The target is molybdopterin-guanine dinucleotide biosynthesis protein B, a bacterial protein involved in making the molybdenum cofactor. Its site consists mainly of two helices and nearby loops, and the binder is a helical miniprotein of 87 residues.

Target sequence: MSGPAVIAVSGVKNSGKTTFLEHVTPILRAMGLRVGIIKHDGHDFEPDVPGTDSRRLREAGAQAVAVYSANRWMLVCEEPDVALSDLLDQMRGMDVVLLEGQKHSDWPKIELVRAAVSNESVCRPDTLLALATDTGVRIPGVPALPLDGYEDAARLIFSCVKRL

Starting binder: DPREEVREAFERELDEARKAGLTSEEISEALLLFARFVSSGGELSEESRREVRKYMQENGMSEEIVRFFFAIARVQNKLGFYPRLRQ

All structures here are computed, as is every judgment of whether a change helps, harms or maintains binding. Each step modifies the baseline, the best design up to that point.

Step 1 is Glu4Lys, at a first-helix glutamate that grazes the target's Phe158. The predicted consequence is weakened binding. Lys4 finds no steady partner, the binder shifts, and its Phe34 leaves the target's Arg29 and Ala30. Repulsion from the target's nearby Lys162 may be responsible.

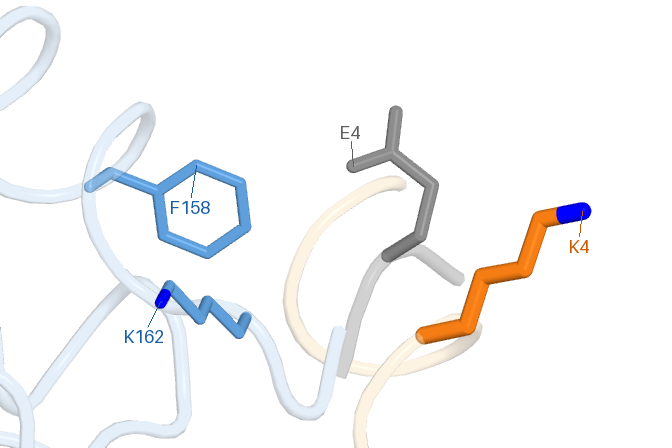
Glu4Lys near the target's Phe158 and Lys162, with the old side chain gray, the new one orange and target residues blue. Throughout, dashed lines are the polar contacts of just the one model drawn; a bond that most other predictions lack is treated as absent in the text.

Step 2 combines Arg3Trp, Arg18Asn and Gly41His. The arginines form salt bridges with the target's Asp95 and Glu151, respectively, while Gly41 has no steady contact. The modelled interaction suffers badly. Trp3 lies against target residues including Leu33 and Val161, but Asn18 and His41 hold nothing. Losing both salt bridges may outweigh the added packing.

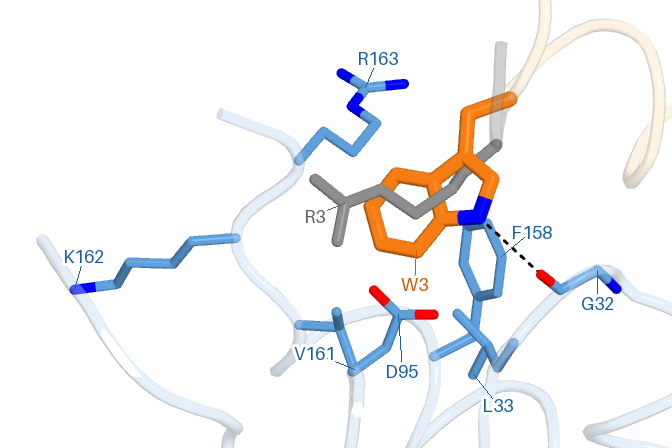
Arg3Trp among target residues including Leu33, Asp95 and Val161.

Step 3 makes Val6Ala, Glu26Gln, Ser28Ala and Leu44Ile. Val6 brushes the target's Ala30 through Gly32, Ser28 brushes its His23, and the others have no lasting partners. The binder's predicted hold is weaker. The substituted positions barely change their contacts, but the binder's Phe34 again loses its packing, suggesting an indirect effect.

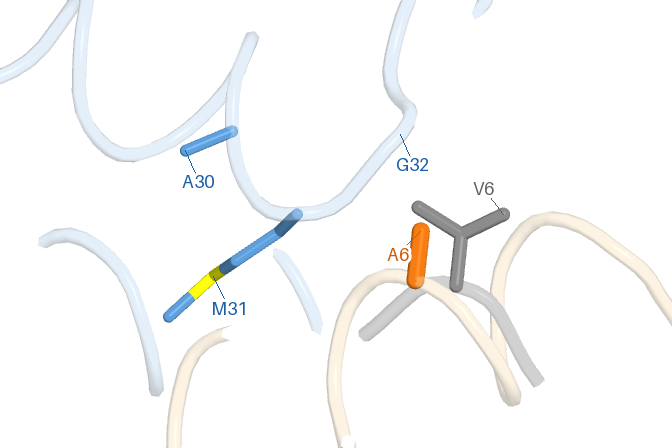
Val6Ala beside the target's Ala30, Met31 and Gly32.

Step 4 brings Arg3Thr, Arg7Phe, Val38Tyr and Arg84Trp. On the target, Arg3 pairs with Asp95, Arg7 rests on Met31 and Phe158, and Val38 skims Arg29; Arg84 is free. The computed result is greatly weakened binding. The variant has no reliable placement, so there are no contacts to explain the loss.

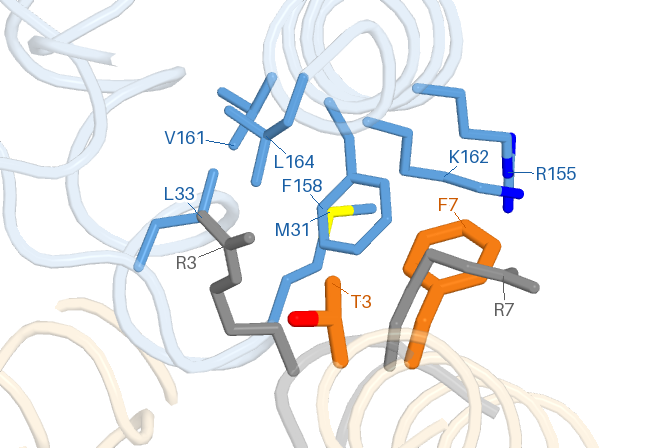
Arg3Thr and Arg7Phe laid onto the earlier pose, near target residues including Met31 and Phe158.

Step 5 is Pro83Arg, in the fourth helix, where the proline leans on the target's Arg34. The predicted interaction benefits, and this becomes the baseline. Arg83 also packs against that arginine, despite their like charges. The contacts don't explain the gain, though removing proline may steady the helix.

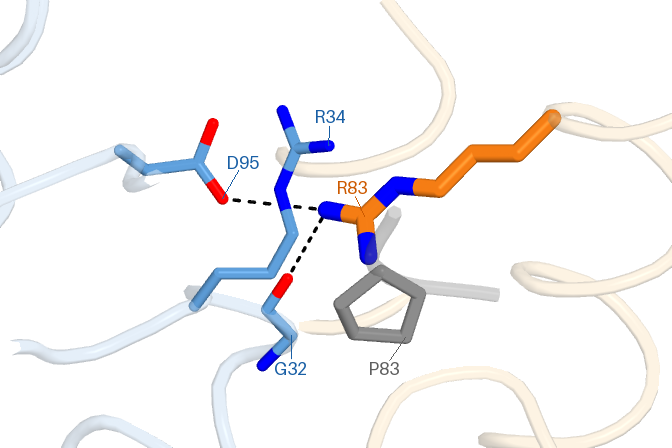
Pro83Arg near the target's Gly32, Arg34 and Asp95, with the old binder laid onto the new pose.

Step 6 combines Phe10Tyr, Glu11Asp, Phe34Leu and Ser39Ala. Phe10 covers the target's Ile27, Ala30 and Met31, and Glu11 pairs with its Arg155. Phe34 lies on the target's Arg29 and Ala30, and Ser39 grazes that same arginine. The modelled hold is much weaker. Tyr10 and Asp11 keep their partners, but Leu34 loses contact, the pose shifts, and the binder's Arg18 loses its salt bridge. Leucine may be too small to replace the ring, though no substitution is isolated here.

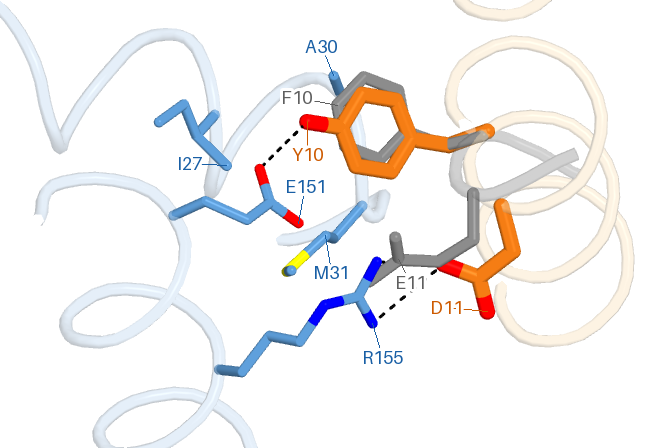
Phe10Tyr and Glu11Asp with the target's Ile27, Ala30, Met31, Glu151 and Arg155.

Step 7 is Ser28Met, at a second-helix serine just reaching the target's His23. The predicted consequence is roughly preserved binding, so the baseline stays. Met28 packs against the target's His23 and Ile27, but this extra contact apparently adds little by itself.

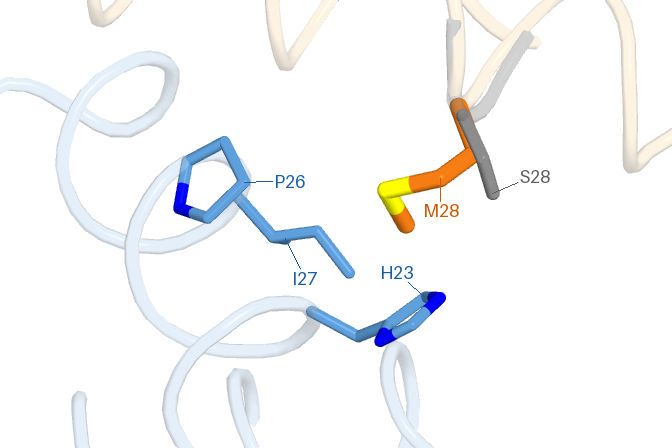
Ser28Met beside the target's His23, Pro26 and Ile27.

Step 8 makes Arg7Tyr, Leu32Met, Ser39Asn and Gln76Asn. On the target, Arg7 contacts Met31 and Phe158, Leu32 and Ser39 lightly touch Pro26 and Arg29, respectively, and Gln76 hydrogen-bonds to the Ala30 backbone. The computed interaction benefits, and all four are carried forward. Tyr7 keeps the same partners, its ring plausibly suiting them better than a charged side chain. Met32 spans the target's His23 and Pro26, Asn39 hydrogen-bonds to its Arg29, and Asn76 reaches the backbone of both Ala30 and Gly32. The gain probably reflects a closer fit along this helix, but belongs to the group.

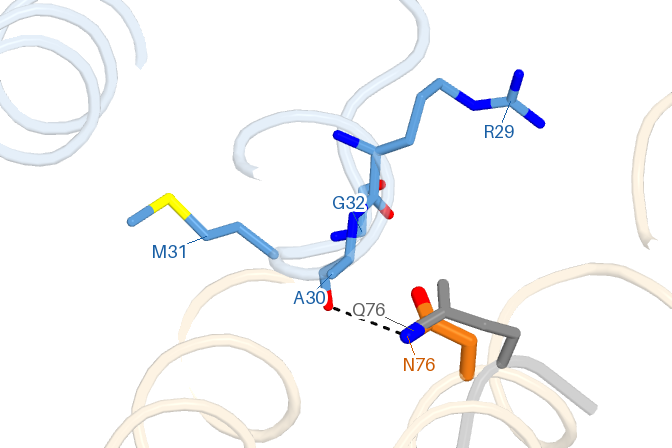
Gln76Asn against the target's Arg29 through Gly32.

Step 9 tries Gly41His alone, at a loop glycine now grazing the target's Asn71. The predicted hold is essentially unchanged, and the substitution is not kept. His41 has no steady partner, and contacts elsewhere are both gained and lost. Its neutrality here points toward the arginine substitutions as the trouble in step 2.

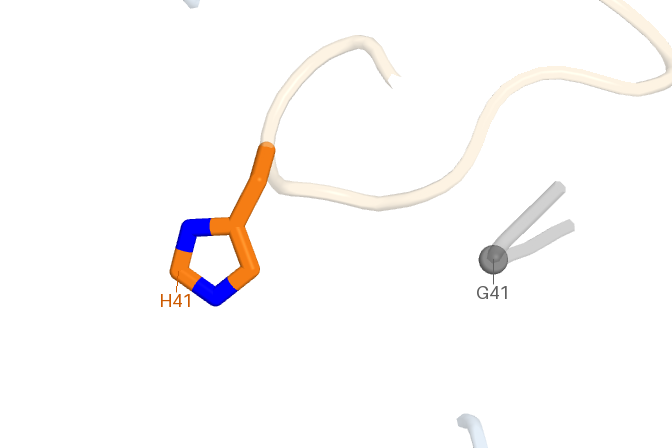
Gly41His, with the old binder laid onto the new pose and no target residue close enough to draw.

Step 10 is Leu85Ala, at a fourth-helix position with no steady target contact. The modelled consequence is preserved binding, and the baseline stands. Ala85 is equally uninvolved. A salt bridge from the binder's Glu4 to the target's Lys162 disappears at no evident cost.

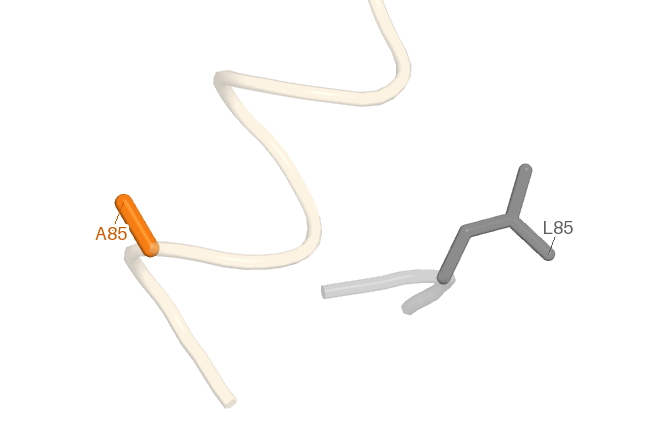
Leu85Ala, with the old binder laid onto the new pose and no target residue within drawing range.

Step 11 combines Arg3Leu, Val6Thr and Ser28Met. Arg3 pairs with the target's Asp95, Val6 packs on its Met31, and Ser28 skims its His23. The predicted interaction benefits, making this the baseline. Leu3 settles against the target's Gly32, Leu33 and Phe158, Thr6 touches only lightly, and Met28 repeats its earlier packing. Meanwhile, the binder's Arg83 takes over the salt bridge to Asp95 and hydrogen-bonds to the target's Gly32 backbone. This handover may be why Arg3 can now be spared: the binder gains nonpolar contact while the aspartate keeps a partner.

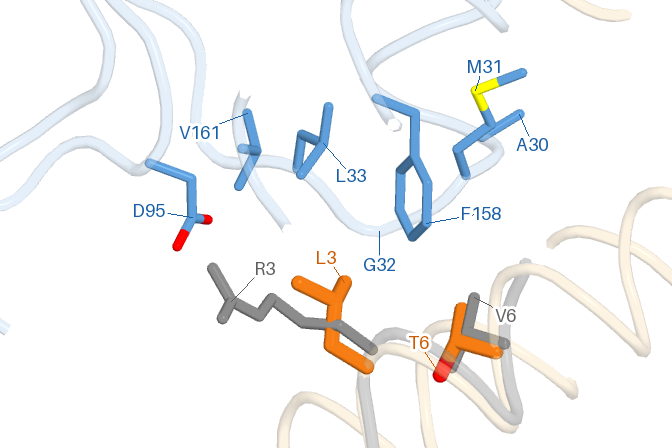
Arg3Leu and Val6Thr among target residues including Met31, Leu33, Asp95 and Phe158.

Step 12 brings Leu3Ile, Asn39Arg and Asn76Phe. Leu3 fills the patch just described, while Asn39 hydrogen-bonds to the target's Arg29 and Arg72, and Asn76 to its Ala30 backbone. The computed hold is far weaker. In a different pose, Ile3 loses contact, Arg39 moves to the target's Pro26 and Ile27, and Phe76 rests on its Gly32. Losing the hydrogen bonds is a plausible cause, since phenylalanine's ring cannot donate one and arginine would meet a like charge in the original position.

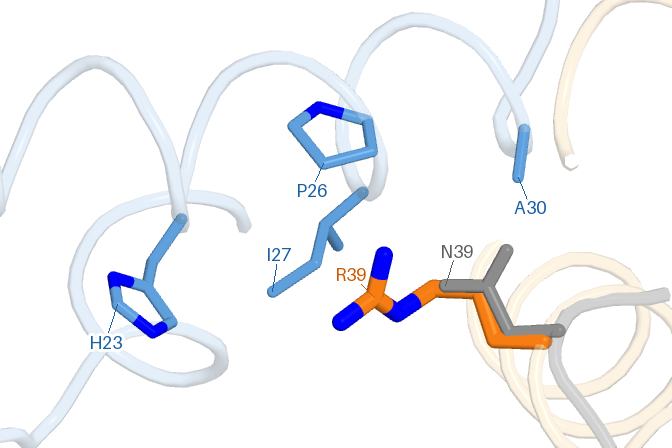
Asn39Arg near the target's His23, Pro26, Ile27 and Ala30, with the old binder laid onto the new pose.

Step 13 isolates Glu11Asp, at the glutamate paired with the target's Arg155. The predicted consequence is weakened binding. Asp11 pairs with the target's Lys162 instead. Aspartate did reach Arg155 in the shifted pose of step 6, so the longer glutamate probably allows that bridge in a more favorable arrangement.

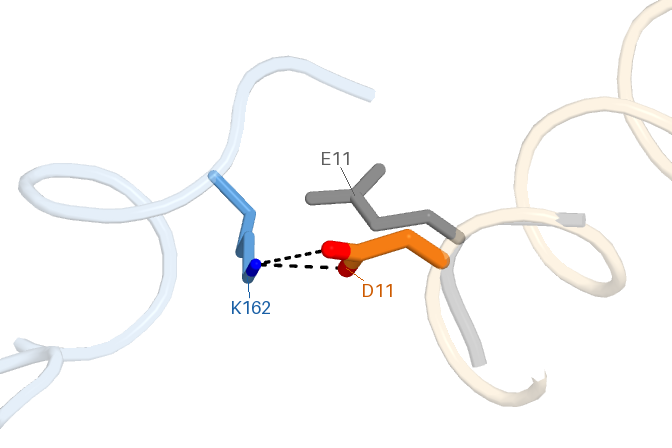
Glu11Asp and the target's Lys162, with the old binder laid onto the new pose.

Step 14 is Glu4Gln, where the glutamate brushes the target's Phe158 and Lys162. The modelled interaction is largely unaffected, and Glu4 stays. Gln4 lies against the target's Lys162. Together with step 1, this suggests that a negative charge is optional here and a positive one unwelcome.

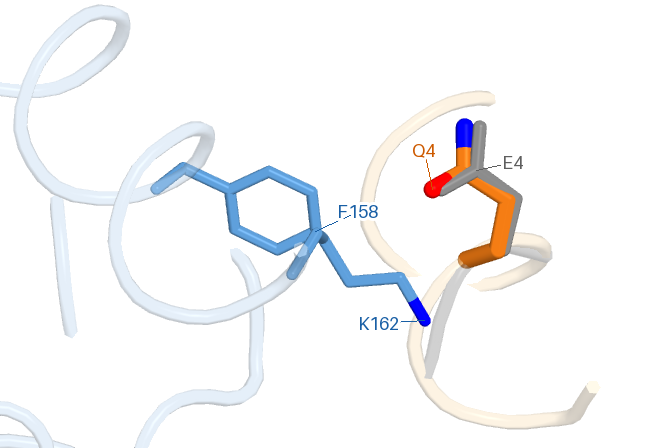
Glu4Gln beside the target's Phe158 and Lys162.

Step 15 makes Thr6Glu, Arg18Lys, Asn76Met and Leu79Phe. On the target, Thr6 grazes Ala30 through Gly32, Arg18 pairs with Glu151, Asn76 bonds to the Ala30 backbone, and Leu79 covers Gly32. The predicted hold is much weaker. The binder sits differently, with Lys18 at the target's Arg163 and Leu164, Met76 barely in contact, and Glu6 and Phe79 detached. Losing the polar links at 18 and 76 may be what unseats it.

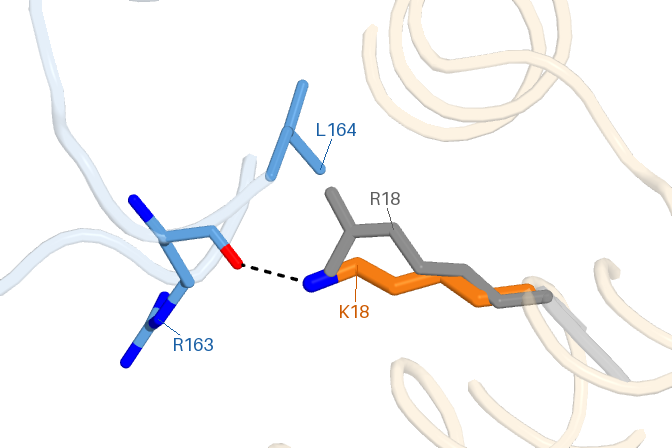
Arg18Lys near the target's Arg163 and Leu164, with the old binder laid onto the new pose.

Step 16 combines Phe10Met, Phe34Tyr, Ser40Glu and Ile72Met. Both phenylalanines and Ile72 converge on the target's Ala30, while Ser40 makes a backbone hydrogen bond with its Asn71. The computed consequence is greatly weakened binding. The pose changes: Met10 moves to the target's Gly32, Tyr34 keeps only Ala30, and Glu40 and Met72 lose contact. The nonpolar cluster around that alanine probably depends on shape as well as greasiness.

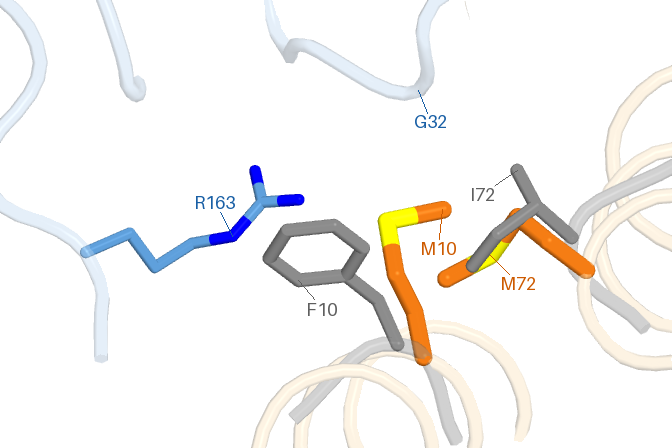
Phe10Met and Ile72Met with the target's Gly32 and Arg163, the old binder laid onto the new pose.

The best design is the step 11 variant, carrying Arg3Leu, Val6Thr, Arg7Tyr, Ser28Met, Leu32Met, Ser39Asn, Gln76Asn and Pro83Arg. It is predicted to bind far better than the start, with a confidently modelled interface.

Final binder: DPLEETYEAFERELDEARKAGLTSEEIMEALMLFARFVNSGGELSEESRREVRKYMQENGMSEEIVRFFFAIARVNNKLGFYRRLRQ

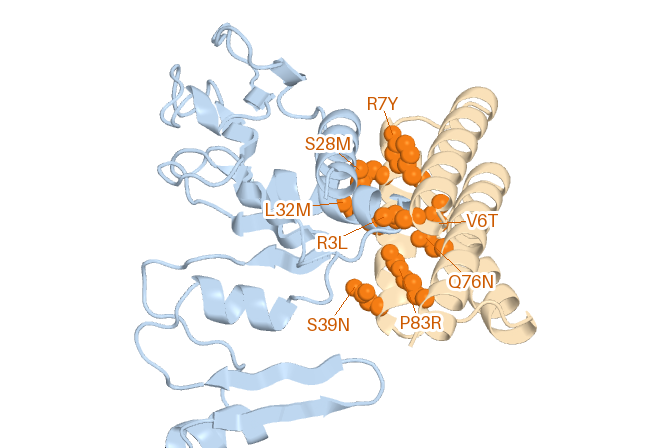
The final complex, with the target pale blue, the binder pale orange and side chains that differ from the start as orange spheres.

The predictions favor a binder that covers the target's helix from His23 to Met31 with well-fitted nonpolar side chains: phenylalanines at 10 and 34, supported by Met28, Leu31, Met32, Ala35 and Ile72. The binder's Leu3, Tyr7 and Leu79 extend that cover toward the target's Gly32, Leu33 and Phe158. Around it, the predictions favor asparagines at 39 and 76 for hydrogen bonds, and Glu11, Arg18 and Arg83 to meet the target's Arg155, Glu151 and Asp95, respectively.

They argue against lysine at binder position 4 and against shortening Glu11. With less certainty, because the substitutions came in groups, they also discourage replacing the two phenylalanines or Arg18, putting nonpolar side chains at 76, and leaving the target's Asp95 without a partner.